An aspartate at the end of a helix, running straight into a glycine-alanine-leucine-alanine-proline loop, gives this surface its character: one negative charge beside a small, mostly greasy stretch. The protein is a bacterial 8-oxo-dGTP diphosphatase, an enzyme that clears oxidized nucleotides, and the binder is a nanobody. Every structure and binding effect described here is a computed prediction; none has been measured.

Target sequence: MGHDDSAAATTRRVHVVAAVIHDGSRLLACRRRRDLSAGGRWEFPGGKVEPGEDAVEALRREIGEELGVDISVGSPLVRSGTVVAATLIDLECRWARLNGPAPTRSSDHDRLRWVDRDELSGFDWCTPDLDAVALLRDGALAPD

Starting nanobody: EVQLVESGGGLVQAGGSLRLSCVASGITVGTSLLAWYRQPPGNERDWVATIASSGIYYADSVKGRFTVSRDNAKNTLYLQMNSLEPEDTATYYCWDYTNKIWGQGTLVTVSS

The predicted pose of the binder on its target:
């Protein structure tokens, strides 16, 4: 893993966090606005970790900015790398719970859906999210 | 009642290998959704690997060095750790996603 930065001289690495926000058995899925990269595809909401932030701080900030809600961030579900357009997206998916009412809008998404696990395969997911989706379909539950 | 008991931890030189075991009772390891997590000293618990019906998933930091396997006859989940680095020093935990059960953990110390 940390052996050779020169072998990936043109590939940038970005640490991204995403929230698997759950309410009972349902999960919040978000469709990216069409004018964004990967527009029209579905993802778990989140964003880049900034210098000086840890993953929990970053995720609370991103969800607050995008969805206008506060969350309690739980354990990691999965963290994996995907190369997208010469960038290595190092996506850390974490469980999360709402601290208040569910979001109804998003700055980055044009649809928000609460979905059951057996519905997940019917969505056109962003590639970095696919590992989380597979584990959720397999029955993964929040450890807390 | 479900129990998970980890073993096989210890002190090992950098570059060395260890195999951790997670012996289960109350579940069938061969059909369960199970994971290895680790907690480095002074840090939060971090994900290492998951074995699921959809496949086996590894954190990038361990990919190519660690391998998860099962022994159904012994109802045991294994973590084979090769090319160990000091950064791999942690208490390693077995996790059952379905029953929400942690093991007690086994300490791995990698000296330089």

The aspartate is the target's D138, and the loop is G139 to P143. Nearby lie a helix carrying D131, A134 and L135, and strands carrying R13, V78, R79 and S80. Nanobody residues are counted sequentially along the chain shown. The starting design is the first current lead, and its placement on the target is not predicted with confidence.

The first candidate carries T50L in CDR2, a small polar side chain exchanged for a larger greasy one. The replacement is predicted to be damaging, so the starting design stays the current lead. Neither version has a reliable predicted placement, so contacts cannot say why.

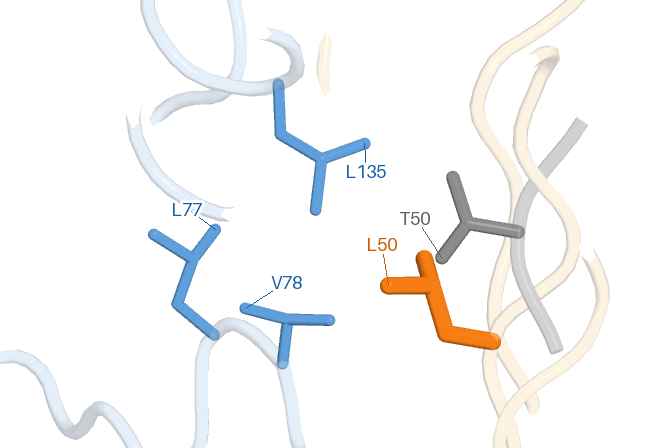
Close-up of T50L, with the old side chain in gray, the new one in orange and target residues L77, V78 and L135 in blue. Only one of the repeated predictions is pictured each time, with dashes for its possible hydrogen bonds; the description keeps to bonds found in a majority of the models.

T28D puts a negative charge into CDR1 in place of a neutral threonine. It is predicted to be tolerated, with essentially no change, and is not carried forward. The placement remains uncertain on both sides of the comparison, leaving no contact to interpret.

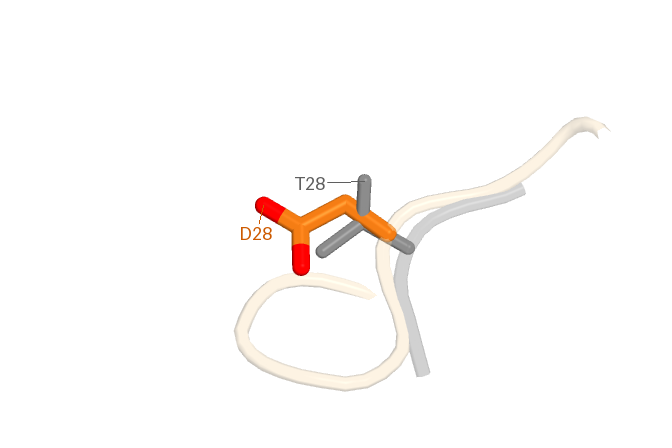
Close-up of T28D, with no target residue close enough to be drawn.

In CDR3, K100L trades a long, positively charged side chain for a greasy one. This is predicted to be damaging, and K100 stays. The loss of charge may matter, but without a dependable pose nothing ties it to a particular target residue.

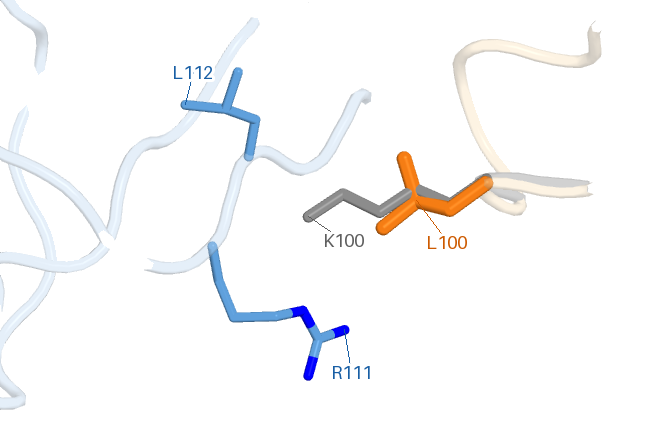
Close-up of K100L, with the old binder laid onto the new pose and target residues R111 and L112 drawn.

The next candidate has L33A, which cuts a CDR1 leucine back to a single methyl group. Predicted binding suffers, so this replacement too counts as damaging, and the starting design remains the lead. Alanine offers less greasy surface, though the uncertain placement leaves open whether that is the cause.

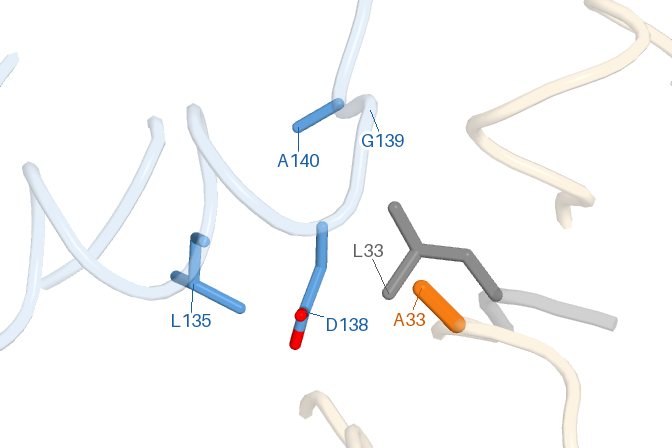
Close-up of L33A, with target residues L135, D138, G139 and A140 drawn.

S54A removes a hydroxyl from CDR2. The model expects it to be damaging, and S54 is retained. Again, neither version is placed well enough to show what the serine does.

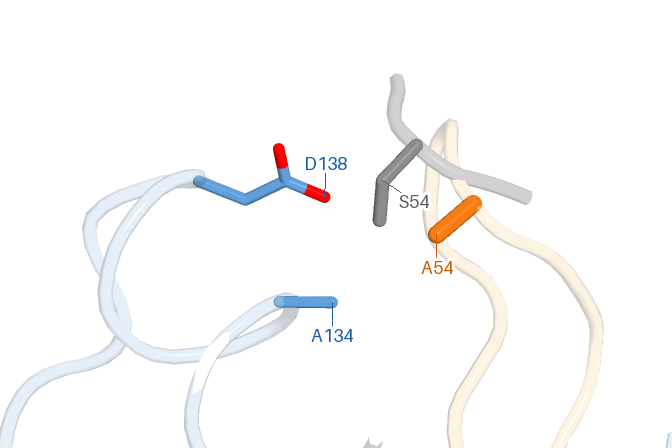
Close-up of S54A, with target residues A134 and D138 drawn.

Two replacements arrive together in the next candidate: S53E in CDR2 and T98R in CDR3. The pair is predicted to be hugely advantageous and becomes the current lead, now with a confident placement. R98's side chain hydrogen-bonds to the backbone of the target's D138, whereas E53 sits near that same aspartate with a matching negative charge. An arginine plausibly suits an acidic spot better than a glutamate does, but the pair was tested as one, so the gain cannot be divided.

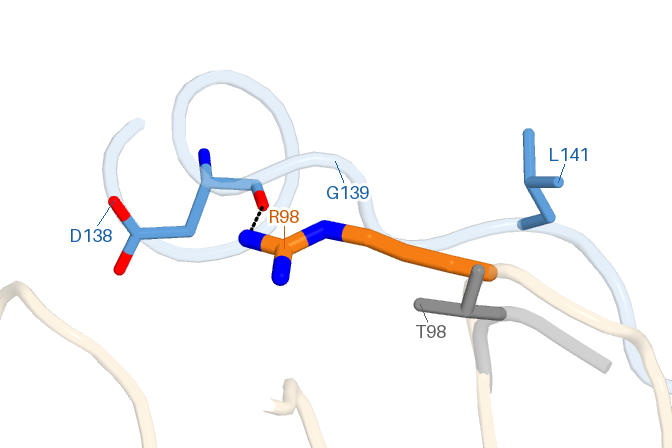
Close-up of T98R, with target residues D138, G139 and L141 drawn.

L33F swaps the CDR1 leucine for a larger, aromatic side chain. It is predicted to be damaging, and the lead keeps L33. The leucine rests against D138, G139 and A140; phenylalanine keeps those contacts and adds L135. More contact does not help here, perhaps because the bulkier ring fits less comfortably.

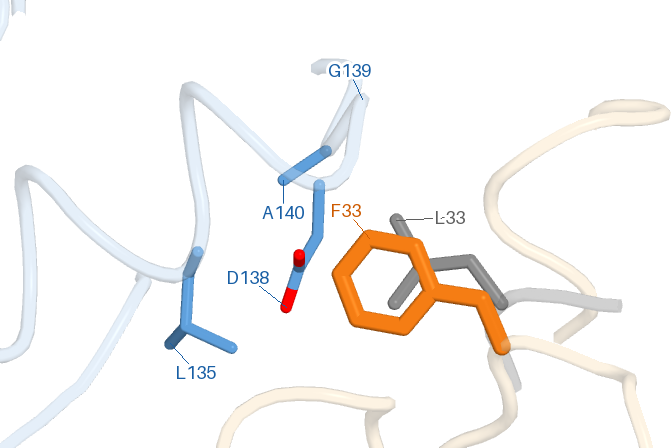
Close-up of L33F, with target residues L135, D138, G139 and A140 drawn.

T28D returns, this time on the improved lead. It is once more predicted to be tolerated, with about the same binding, and T28 is kept. Neither threonine nor aspartate makes a lasting contact with the target, which fits the lack of effect.

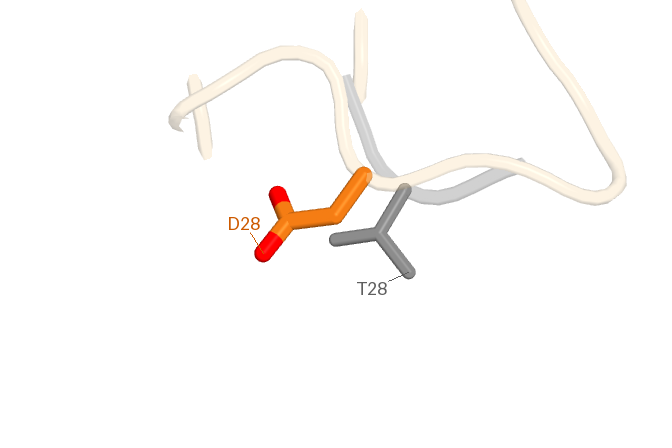
Close-up of T28D, with no target residue close enough to be drawn.

The following candidate combines T50V in CDR2 with R98P in CDR3. Together they are predicted to be severely damaging, and the lead is unchanged. Before the edits, T50 lies against the target's L135 and R98 bonds to the backbone of D138; afterwards the confident placement is gone. Proline has no charged group to offer the aspartate, a likely part of the loss, but valine's share is unknown.

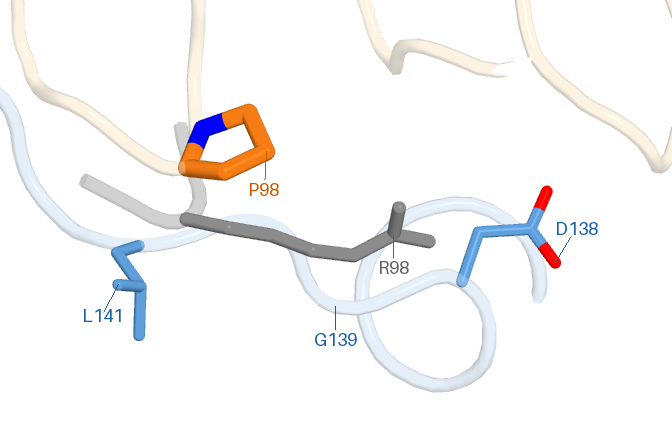
Close-up of R98P, with target residues D138, G139 and L141 drawn.

I56T replaces a greasy CDR2 side chain with a smaller, polar one. The replacement is predicted to be strongly advantageous and is carried forward. Oddly, residue 56 has no steady contact with the target in either form. What appears is a hydrogen bond elsewhere, between the backbones of the binder's Y97 and the target's L141. How a change at 56 would lead to it is not evident from the contacts.

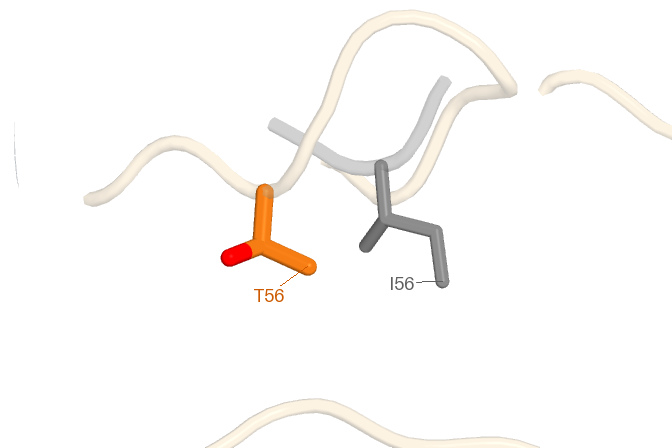
Close-up of I56T, with no target residue close enough to be drawn.

Next come L33V in CDR1 and Y57R in CDR2, tried as a pair. The prediction is severely damaging, and both original residues stay. In the lead, L33 touches D138 and A140, while Y57 lies against V78, S80, D131 and L135 and hydrogen-bonds to D131. The variant has no trustworthy placement. Losing the tyrosine's aromatic ring may contribute, though this candidate alone cannot separate it from the shortened leucine.

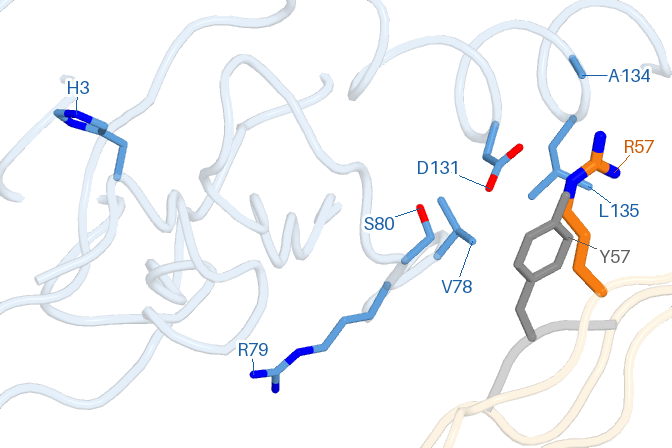
Close-up of Y57R, with target residues H3, V78, R79, S80, D131, A134 and L135 drawn.

T31S is a subtle CDR1 replacement that removes one methyl group. Even so, it is predicted to be severely damaging, and T31 remains. Neither side chain has a steady contact with the target. The losses are elsewhere: Y57 no longer touches S80 or hydrogen-bonds to D131, and K100 loses a hydrogen bond to the backbone of A142. Why so small a change would have these effects is unclear.

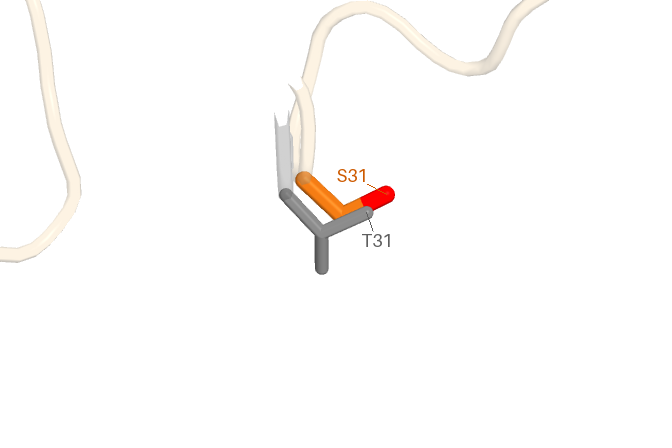
Close-up of T31S, with no target residue close enough to be drawn.

Another pair joins L33Y in CDR1 to R98L in CDR3. It is predicted to be severely damaging, and the lead stands. R98 had been making a salt bridge with D138, hydrogen-bonding to its backbone and lying against G139, while L33 touched D138 and A140. None of this survives in a confident pose. Leucine cannot pair with the aspartate's charge, a probable factor, but the tyrosine may also be at fault.

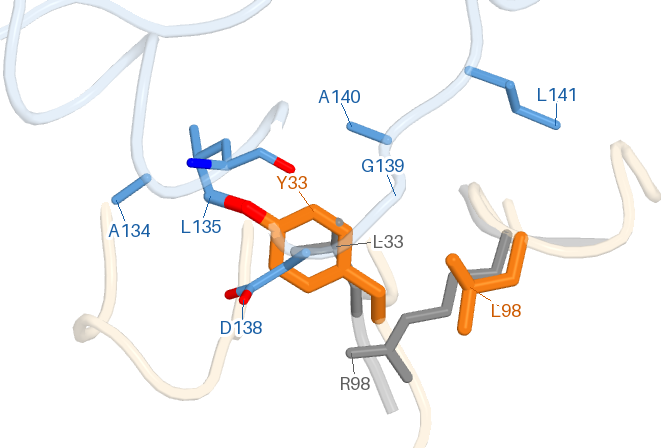
Close-up of L33Y and R98L, with target residues A134, L135, D138, G139, A140 and L141 drawn.

Y57S, on its own, reduces the CDR2 tyrosine to a small hydroxyl-bearing side chain. It is predicted to be severely damaging, so Y57 is kept. The contacts with V78, S80, D131 and L135, and the hydrogen bond to D131, give way to an unreliable placement. Serine is still polar, so the missing aromatic bulk is the likelier explanation.

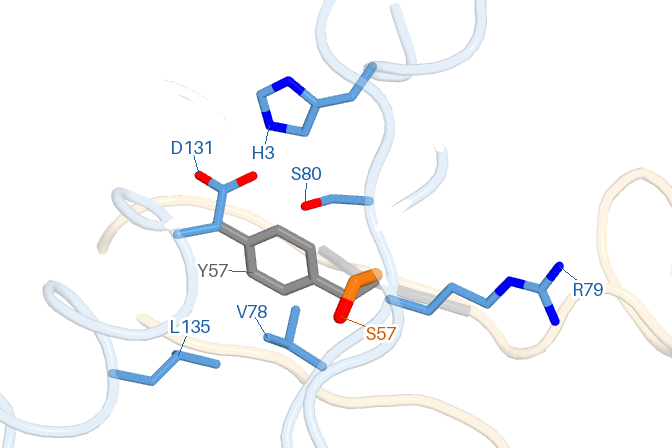
Close-up of Y57S, with the variant laid onto the earlier design's pose and target residues H3, V78, R79, S80, D131 and L135 drawn.

L33H puts a polar ring where the CDR1 leucine was. The outcome is again predicted to be severely damaging, and the lead does not change. Instead of touching D138 and A140, residue 33 now meets L135, and the whole binder is placed differently. Histidine's polarity probably makes it a poor stand-in for a greasy leucine.

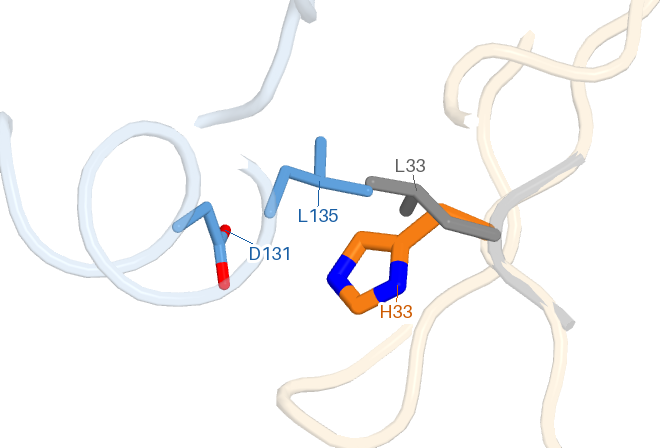
Close-up of L33H, with the old binder laid onto the new pose and target residues D131 and L135 drawn.

E53A strips the negative charge from CDR2, leaving a methyl group. This replacement is predicted to be plainly advantageous and becomes part of the current lead. E53 sat near D138, acid beside acid; A53 only grazes that residue. Relief from repulsion between the two charges is a reasonable explanation.

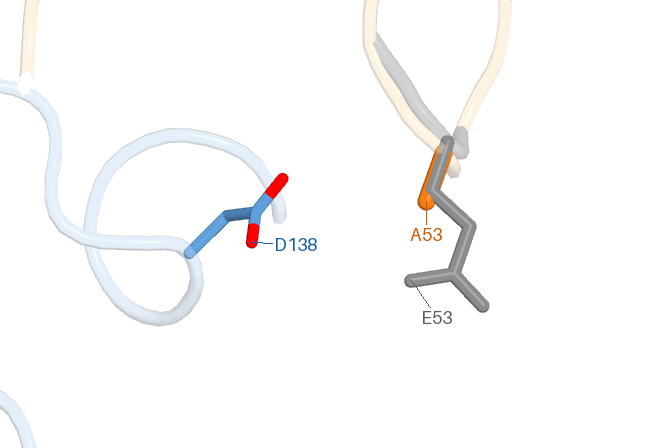
Close-up of E53A, with target residue D138 drawn.

A53H then sets a larger, polar ring at the same position. It is predicted to be damaging, and A53 stays. Both side chains have only marginal contact with D138, so the contacts do not account for the drop; the extra bulk may be unwelcome.

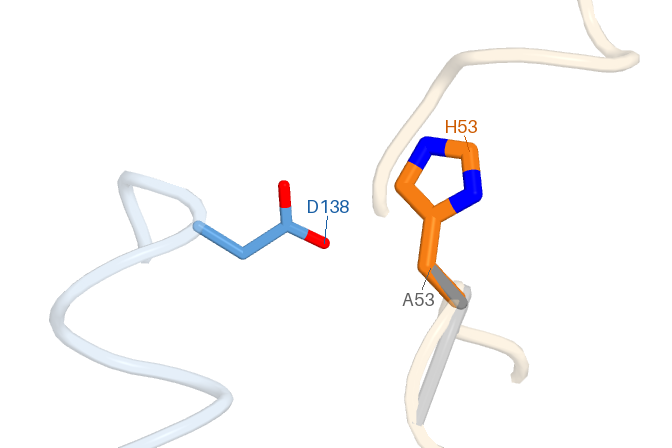
Close-up of A53H, with target residue D138 drawn.

The best design is therefore the one carrying A53, T56 and R98, with predicted binding far better than the starting design's and a confidently predicted interface.

Final nanobody: EVQLVESGGGLVQAGGSLRLSCVASGITVGTSLLAWYRQPPGNERDWVATIAASGTYYADSVKGRFTVSRDNAKNTLYLQMNSLEPEDTATYYCWDYRNKIWGQGTLVTVSS

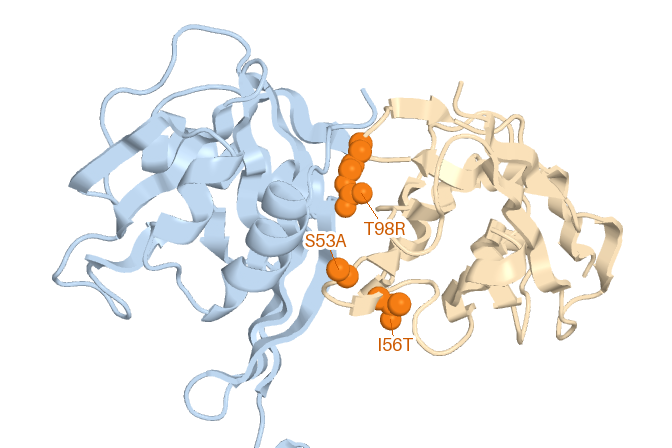
The whole final complex, with the target in pale blue, the binder in pale orange and the side chains that differ from the start as orange spheres.

What the predictions favor is a binder that answers D138 with positive charge and covers the neighboring greasy surface. At 98, arginine forms a salt bridge with D138 and a hydrogen bond to its backbone; proline and leucine there both accompany heavy losses, though always alongside a second edit. At 57, an aromatic tyrosine that also hydrogen-bonds to D131 looks essential, since serine alone undoes the interface. At 33, leucine is the best residue tried: alanine, phenylalanine and histidine each do worse singly, while valine and tyrosine were seen only in failing pairs.

Position 53 favors something small and uncharged. Glutamate is best avoided so close to D138, and histidine brings no benefit. Threonine is preferred at 56 and 31 for reasons the contacts leave open, and 28 accepts either residue tried. Threonine at 50, beside L135, and lysine at 100, against L141, are also best left alone.

The rest of the predicted interface was never varied, so its importance is only inferred. Y37, W95 and W102 gather around P143, W47 covers P76, V78 and R79, and Y97 touches A140 as well as bonding to L141's backbone. D60 forms a salt bridge with R13, though it also lies near the like-charged D90. For this target, the predictions favor aromatic residues over the loop and strands, a positive charge at D138, and no added acid or bulk beside it.